User: The target is a nucleotidyltransferase domain-containing protein from Thermaerobacter.

Target sequence: MDEGLRRVFPAAADSEREALGMAVGRVLAEWDELDFALGFGSFFEGLPYRDLDVALHSRDGRPLDEATLAAIGRACERVVRLPVDVVDLVAAPLPLRFWASRGIALLVRNPERLADWKERTWLAYWDMAWMYRQQWRDLVRP

Starting minibinder: MTIVERLKIVWKKIQEALAETKELVREAAEAGDKEAEEDYSDLAETLDKADPMADVAILRAMGKE

Structure prediction before any mutation:
């Protein structure tokens, strides 16, 4: 049964968000193939939520397979006792990568690699946004 | 103060400047001042881009500690 789609929890207190974020980070650290992980979405933003959104990036830059993603999700859920939705950043579309990039760090094996990934993501996102903005200006200007 | 702490101060100042600039955009729009609205929107866009640059700078500085 997918309780996450049917139930909205009230916003978590700051201390609960911090404690659960740390607990997730400790679970994720057991997975050597992960380079970094970010918490994003309603739970980590302190809003009413249905699940914890956890974004993962592999150490080798290749997509994580579905069995690995499922196992990580289950391991996180066993510890936090709440629904966890895991996202593979290597496979994710740019808008989702950008949203996750503004999240909080749950696992950071190397800060410079995370910084490089964030920078590439933000530059790509702004290039996309700039192109749409120029097309809009050309369309609506007399 | 550490470089990381100083960069966090810069980041906060960028966020404060962005918030104020967005308010100026809103006020220009309400006044019907199209030129001001466009100018302030361009400034807000530039400040919004500076926000993640500060984030990256902090991460890289932390990696050197």

All structures and effects discussed here come from a structural model, so they are plausible but untested predictions.

The first step is D51N/D55E/L59I. What does it do?

Reply: It is predicted to be damaging. All three changes lie in the binder's second helix. Neither this variant nor the starting design settles reliably on the target, so there are no trustworthy contacts to compare.

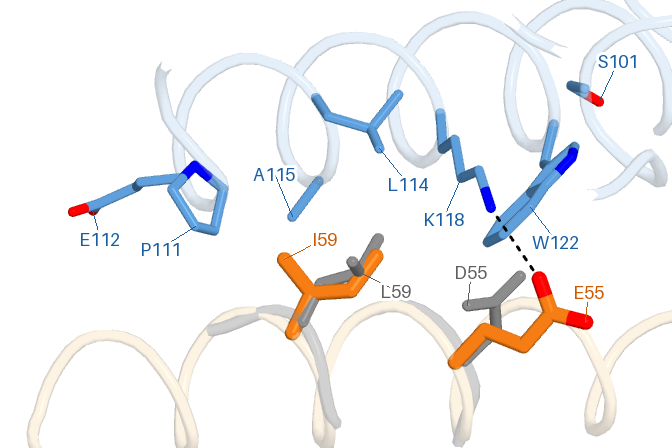
L59I and D55E near the target's Leu114, Lys118 and Trp122, with old side chains gray, new ones orange and target residues blue. Here and below, any dashes link polar atoms that lie close in one sampled model; the text follows the consensus of the predictions, so the two can differ.

User: What about E45M/M53L/D55Y?

Reply: This too is predicted to be damaging. It trades two acidic side chains on the second helix for greasier ones, but the binder's placement stays uncertain.

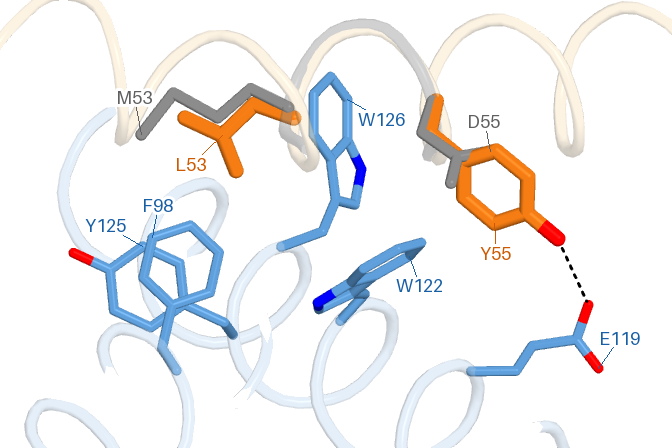
D55Y and M53L near the target's Phe98, Trp122 and Trp126, with the old binder overlaid on the new pose.

User: And D55W/V56I/R60E?

Reply: The prediction is a damaging effect. Adding a large aromatic ring and reversing a charge yields no dependable binding mode, so contacts cannot explain the decline.

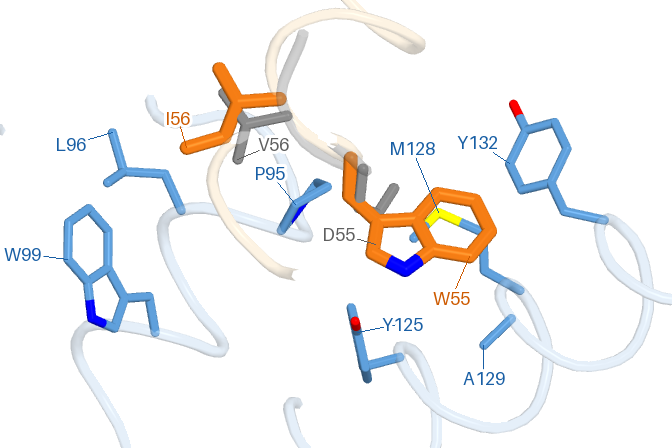
D55W and V56I near the target's Trp99, Tyr125 and Tyr132, with the old binder overlaid on the new pose.

User: What does D55H do alone?

Reply: Histidine there is predicted to be damaging. The binder gives up a negative charge, and where it sits remains unresolved.

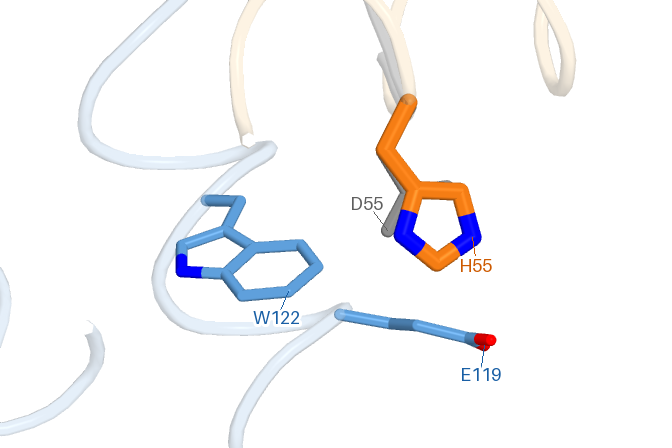
D55H near the target's Glu119 and Trp122, with the old binder overlaid on the new pose.

User: How does V56W/L59E/R60H fare?

Reply: It is predicted to be damaging, again without a credible arrangement on the target. The starting design remains the parent sequence.

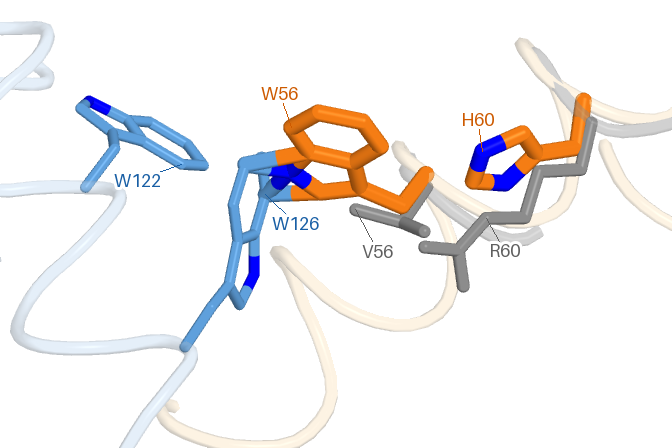
V56W and R60H near the target's Trp122 and Trp126, with the old binder overlaid on the new pose.

User: What happens with P52M?

Reply: This change is predicted to be strongly advantageous. The binder now takes up a well-defined position, with Met52 of its second helix nestled against the target's Phe98, Arg102, Trp122 and Trp126. Methionine's long, flexible, nonpolar side chain probably suits this aromatic cluster. Proline also lacks the backbone NH used in helical hydrogen bonds, so removing it may steady the helix. P52M enters the parent sequence.

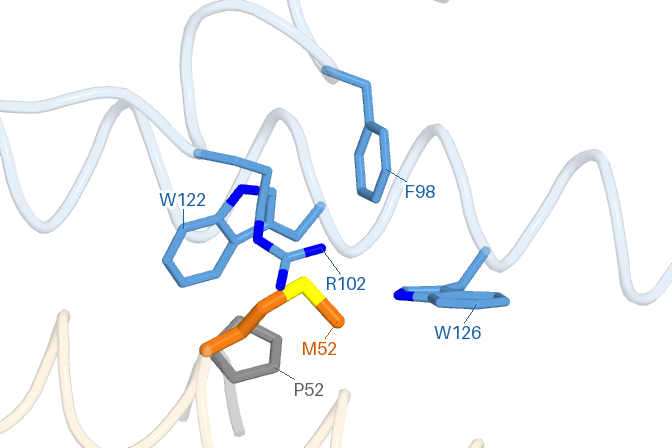
P52M with the target's Phe98, Arg102, Trp122 and Trp126.

User: What about K64R?

Reply: It is predicted to be tolerated, making no real difference. The positive charge near the binder's C-terminus is preserved, and neither side chain holds a lasting contact with the target. The change is not kept.

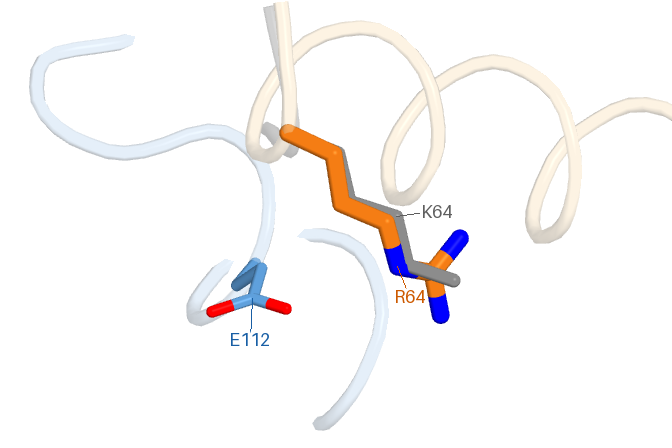
K64R near the target's Glu112.

User: And I3L/M52A/V56L?

Reply: The combination is predicted to be severely damaging. Of the target residues that Met52 reaches, the short Ala52 retains only Trp122. Binder residue 56 shifts from the target's Trp122 to Ala115 and Glu119, and the binder's Asp55 stops resting against the target's Lys118. Binder position 3 stays off the interface. Emptying the aromatic cluster is the likeliest cause, though M52A is not isolated here.

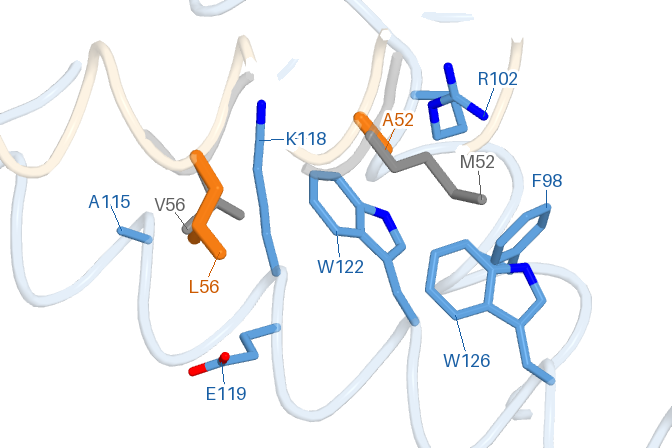
M52A and V56L with target residues including Phe98, Ala115, Trp122 and Trp126.

User: What does E16K/M53Y/V56I do?

Reply: It is predicted to be advantageous. The binder's Met53 only grazes the target's Trp122, whereas Tyr53 lies against Trp126, ring meeting ring. The binder's Val56 contacts just Trp122, while Ile56, one carbon larger, also reaches the target's Ala115, Lys118 and Glu119. Lys16, in the binder's first helix, makes no persistent contact. Fuller packing plausibly explains the gain, but no single change can take the credit. All three join the parent sequence.

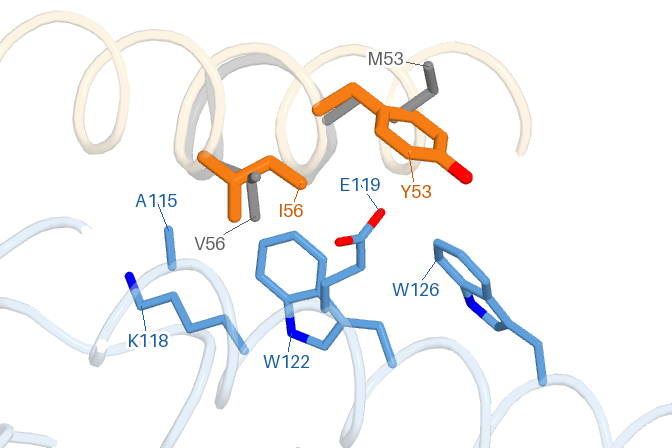
V56I and M53Y with the target's Ala115, Lys118, Glu119, Trp122 and Trp126.

User: What about A31Q?

Reply: Glutamine is predicted to be tolerated, with no net effect. Binder position 31, in the first helix, is away from the target with either side chain. The binder's Asp55 loses its packing against the target's Lys118, at no evident cost. The parent sequence stays as it is.

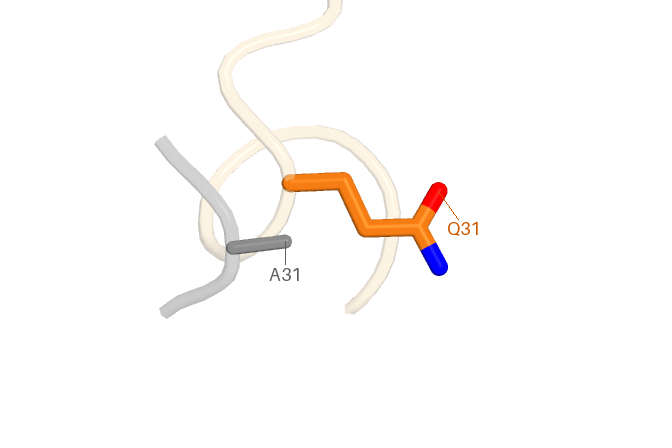
A31Q, with no target residue close enough to be drawn.

User: And D55N?

Reply: This one is predicted to be damaging. The binder's Asp55 forms a salt bridge with the target's Lys118 and leans on both Lys118 and Trp122. Asn55, similar in size but neutral, keeps only a hydrogen bond to Lys118, which suggests that the charge matters. The binder also loses the salt bridge from its Asp51 to the target's Arg102, and the contact from its Ile56 to the target's Ala115.

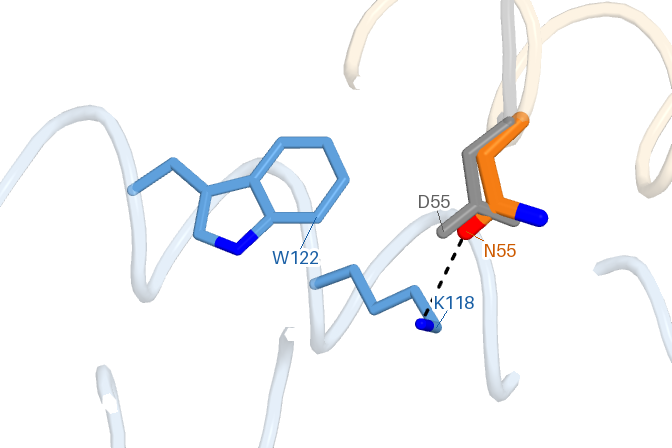
D55N with the target's Lys118 and Trp122.

User: How does V4I/A31Q/G63A fare?

Reply: The set is predicted to be tolerated, leaving the design about level. Binder positions 4 and 31 do not engage the target. The binder's Gly63 skims the target's Pro111 and Glu112, and Ala63 sets its methyl group against Glu112, while the binder's Asp55 again loses its packing with the target's Lys118. None of these changes is carried forward.

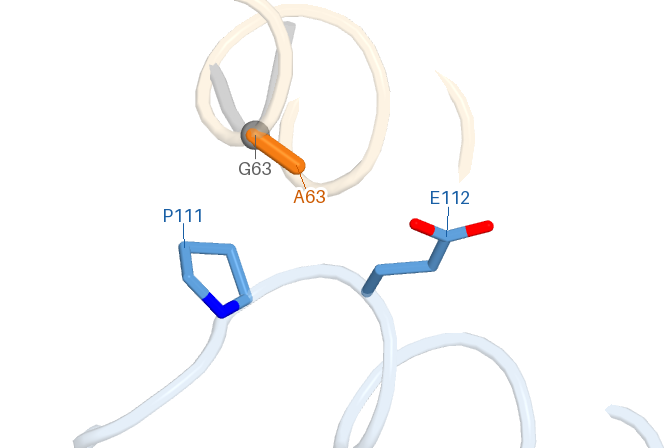
G63A with the target's Pro111 and Glu112.

User: What happens with W11R/E20I/K64R?

Reply: Together they are predicted to be advantageous, though the contacts do not show why. Positions 11 and 20 in the binder's first helix stay clear of the target, and Arg64, like Lys64, only brushes the target's Glu112. The binder even loses Asp51's salt bridge to the target's Arg102 and Asp55's packing against the target's Trp122.

K64R alone makes no difference in an earlier parent sequence, so the first-helix changes may be responsible, perhaps through the binder's own fold or overall charge. All three are kept.

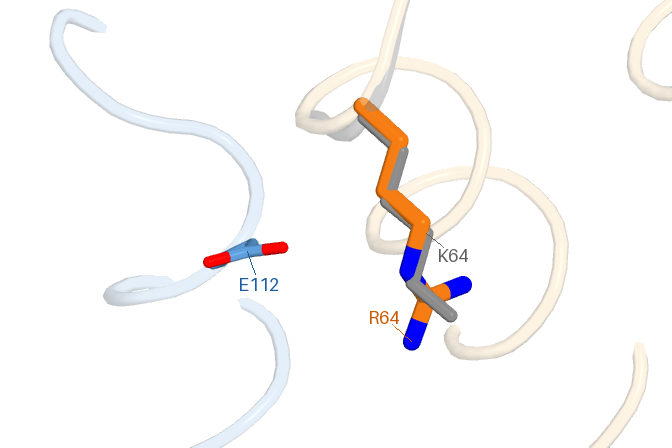
K64R beside the target's Glu112.

User: What about D55A?

Reply: Alanine is predicted to be highly damaging. The salt bridge from the binder's Asp55 to the target's Lys118 disappears, leaving Ala55 in only faint contact with the target's Trp122. The binder's Ile56 also slips away from the target's Ala115 and Lys118. Alongside D55N, this suggests that the charge pair helps seat the helix, and that asparagine's hydrogen bond is a partial substitute that alanine cannot offer.

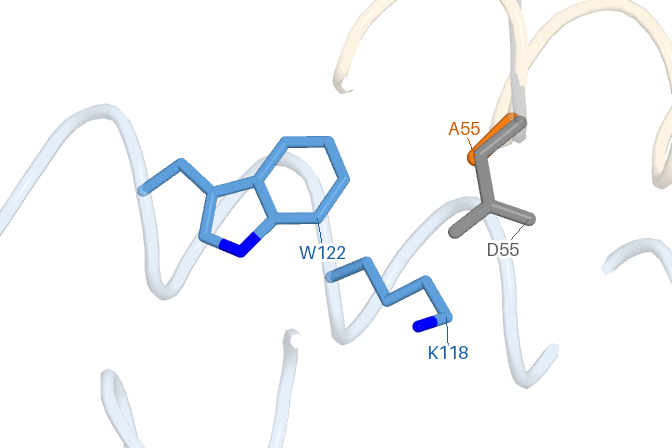
D55A with the target's Lys118 and Trp122.

User: And E45L/I56D/L59I?

Reply: A severely damaging effect is predicted, and the binder no longer has a reliable placement. In the parent sequence, Ile56 covers the target's Ala115, Lys118, Glu119 and Trp122, and Leu59 covers the target's Pro111, Leu114, Ala115 and Lys118. The binder's Glu45 has no regular partner. Asp56 would put a negative charge into a packed site beside Glu119, a likely problem, although the branching of Ile59 could also spoil the fit.

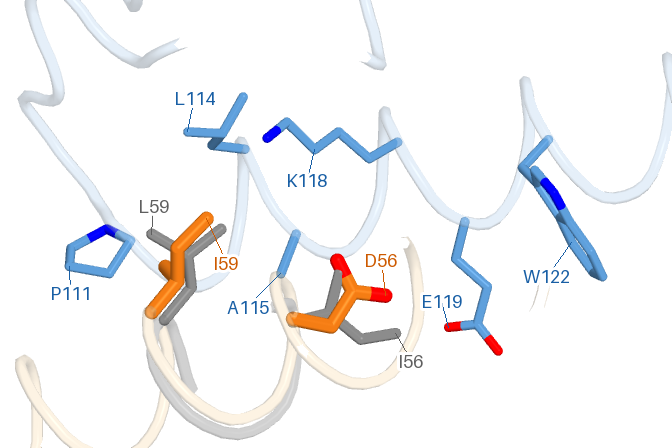
L59I and I56D with target residues including Leu114, Ala115, Glu119 and Trp122.

User: What does D48N/M52K/Y53I do?

Reply: It is predicted to be very damaging. The binder's Asp48 pairs with the target's Arg102, whereas neutral Asn48 merely grazes the target's Trp126. Lys52 still lies against the target's Phe98 and Trp122, but lacks methionine's contacts with Arg102 and Trp126, possibly because Arg102 repels its charge. Ile53 gives up tyrosine's hold on Trp126 and just skims Trp122. The binder's Ile56 also leaves the target's Ala115. With so many losses together, the blame cannot be divided.

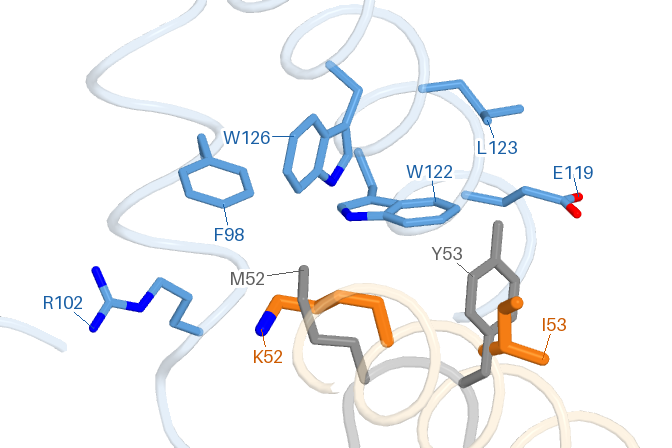
M52K and Y53I with target residues including Phe98, Arg102, Trp122 and Trp126.

User: What about L59F?

Reply: Phenylalanine is predicted to be tolerated, with essentially the same result as leucine. The binder's Phe59 keeps the target's Pro111 and Leu114, but exchanges Ala115 and Lys118 for Ala105 and Val108. The binder's Tyr53 gains packing and a hydrogen bond with the target's Glu119. This mostly nonpolar patch seems to have room for a ring, with gains and losses balancing out. The parent sequence retains Leu59.

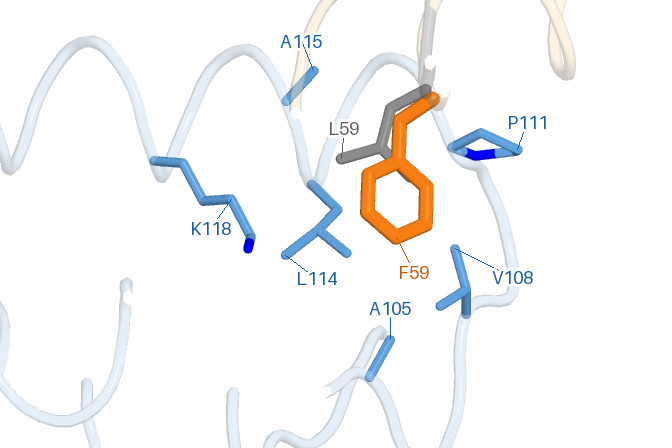
L59F with the target's Ala105, Val108, Pro111, Leu114, Ala115 and Lys118.

User: And E45A/I56L/L59D?

Reply: This is predicted to be heavily damaging, and the binder's position becomes uncertain. Asp59 would bring a charge to the greasy patch around the target's Pro111 and Leu114, where burying it should be costly. Leu56 may also fit less well than isoleucine against the target's Trp122. Binder position 45 makes no lasting contact in the parent sequence, so it is a less likely cause.

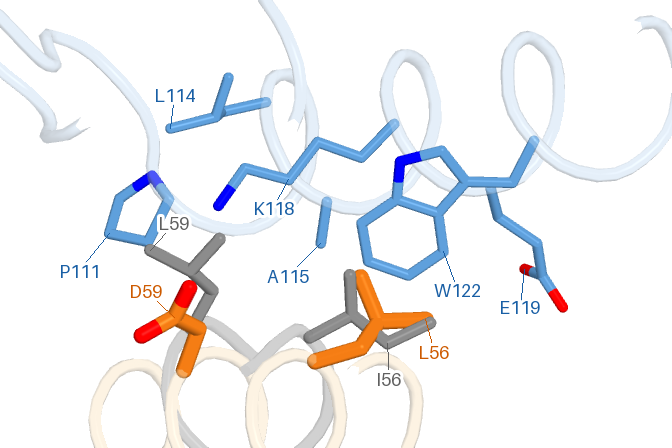
I56L and L59D with target residues including Pro111, Leu114, Ala115 and Trp122.

User: How does I56V/R60K/G63I fare?

Reply: The step is predicted to be strongly damaging. The binder's smaller Val56 loses the target's Lys118. The binder's Arg60 forms salt bridges with the target's Asp116 and Glu119, while Lys60 keeps only Glu119, though both rest on Ala115. Arginine's broad charged group is probably better at spanning the acids.

The binder's Ile63 presses against the target's Pro111 and Glu112, but its Met62 loses Pro111, perhaps through crowding. A new contact between the binder's Tyr53 and the target's Trp122 does not compensate. Any of the three changes could contribute.

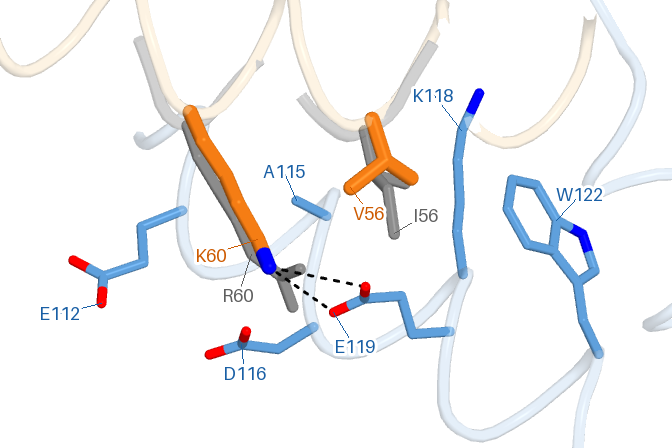
I56V and R60K with target residues including Ala115, Asp116, Lys118 and Glu119.

User: Which design is best overall?

Reply: The best carries W11R/E16K/E20I/P52M/M53Y/V56I/K64R. It is predicted to be far better than the start, with a confidently modelled interface.

Its sequence is: MTIVERLKIVRKKIQKALAITKELVREAAEAGDKEAEEDYSDLAETLDKADMYADIAILRAMGRE

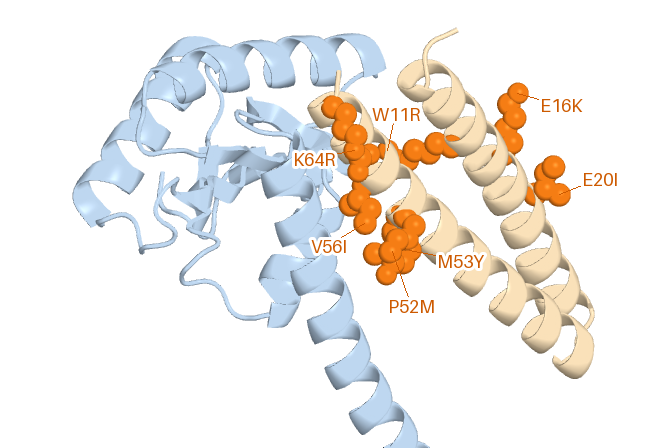
The final complex, with the target pale blue, the binder pale orange and side chains that differ from the start as orange spheres.

User: What does this target want from a binder?

Reply: The predictions favor a helix that lays nonpolar side chains along the target's helical surface, flanked by complementary charges. The clearest gain comes from Met52, set among the target's Phe98, Arg102, Trp122 and Trp126. The binder's Tyr53 and Lys49 add cover on Trp126, and its Ile56 fills the space between the target's Ala115 and Trp122. Binder position 59 takes leucine or phenylalanine against the target's Pro111 and Leu114, with the binder's Met62 also on Pro111.

Among charges, the predictions favor the binder's Asp55 opposite the target's Lys118, the best-supported pairing. They also favor the binder's Asp48 opposite Arg102, and its Arg60 opposite Asp116 and Glu119.

They argue against proline at binder position 52 and against neutralizing Asp55. On weaker evidence, from combined changes, they also disfavor alanine or lysine at 52, aspartate at 56 or 59, and shrinking Ile56 while swapping Arg60 for lysine and adding bulk at 63.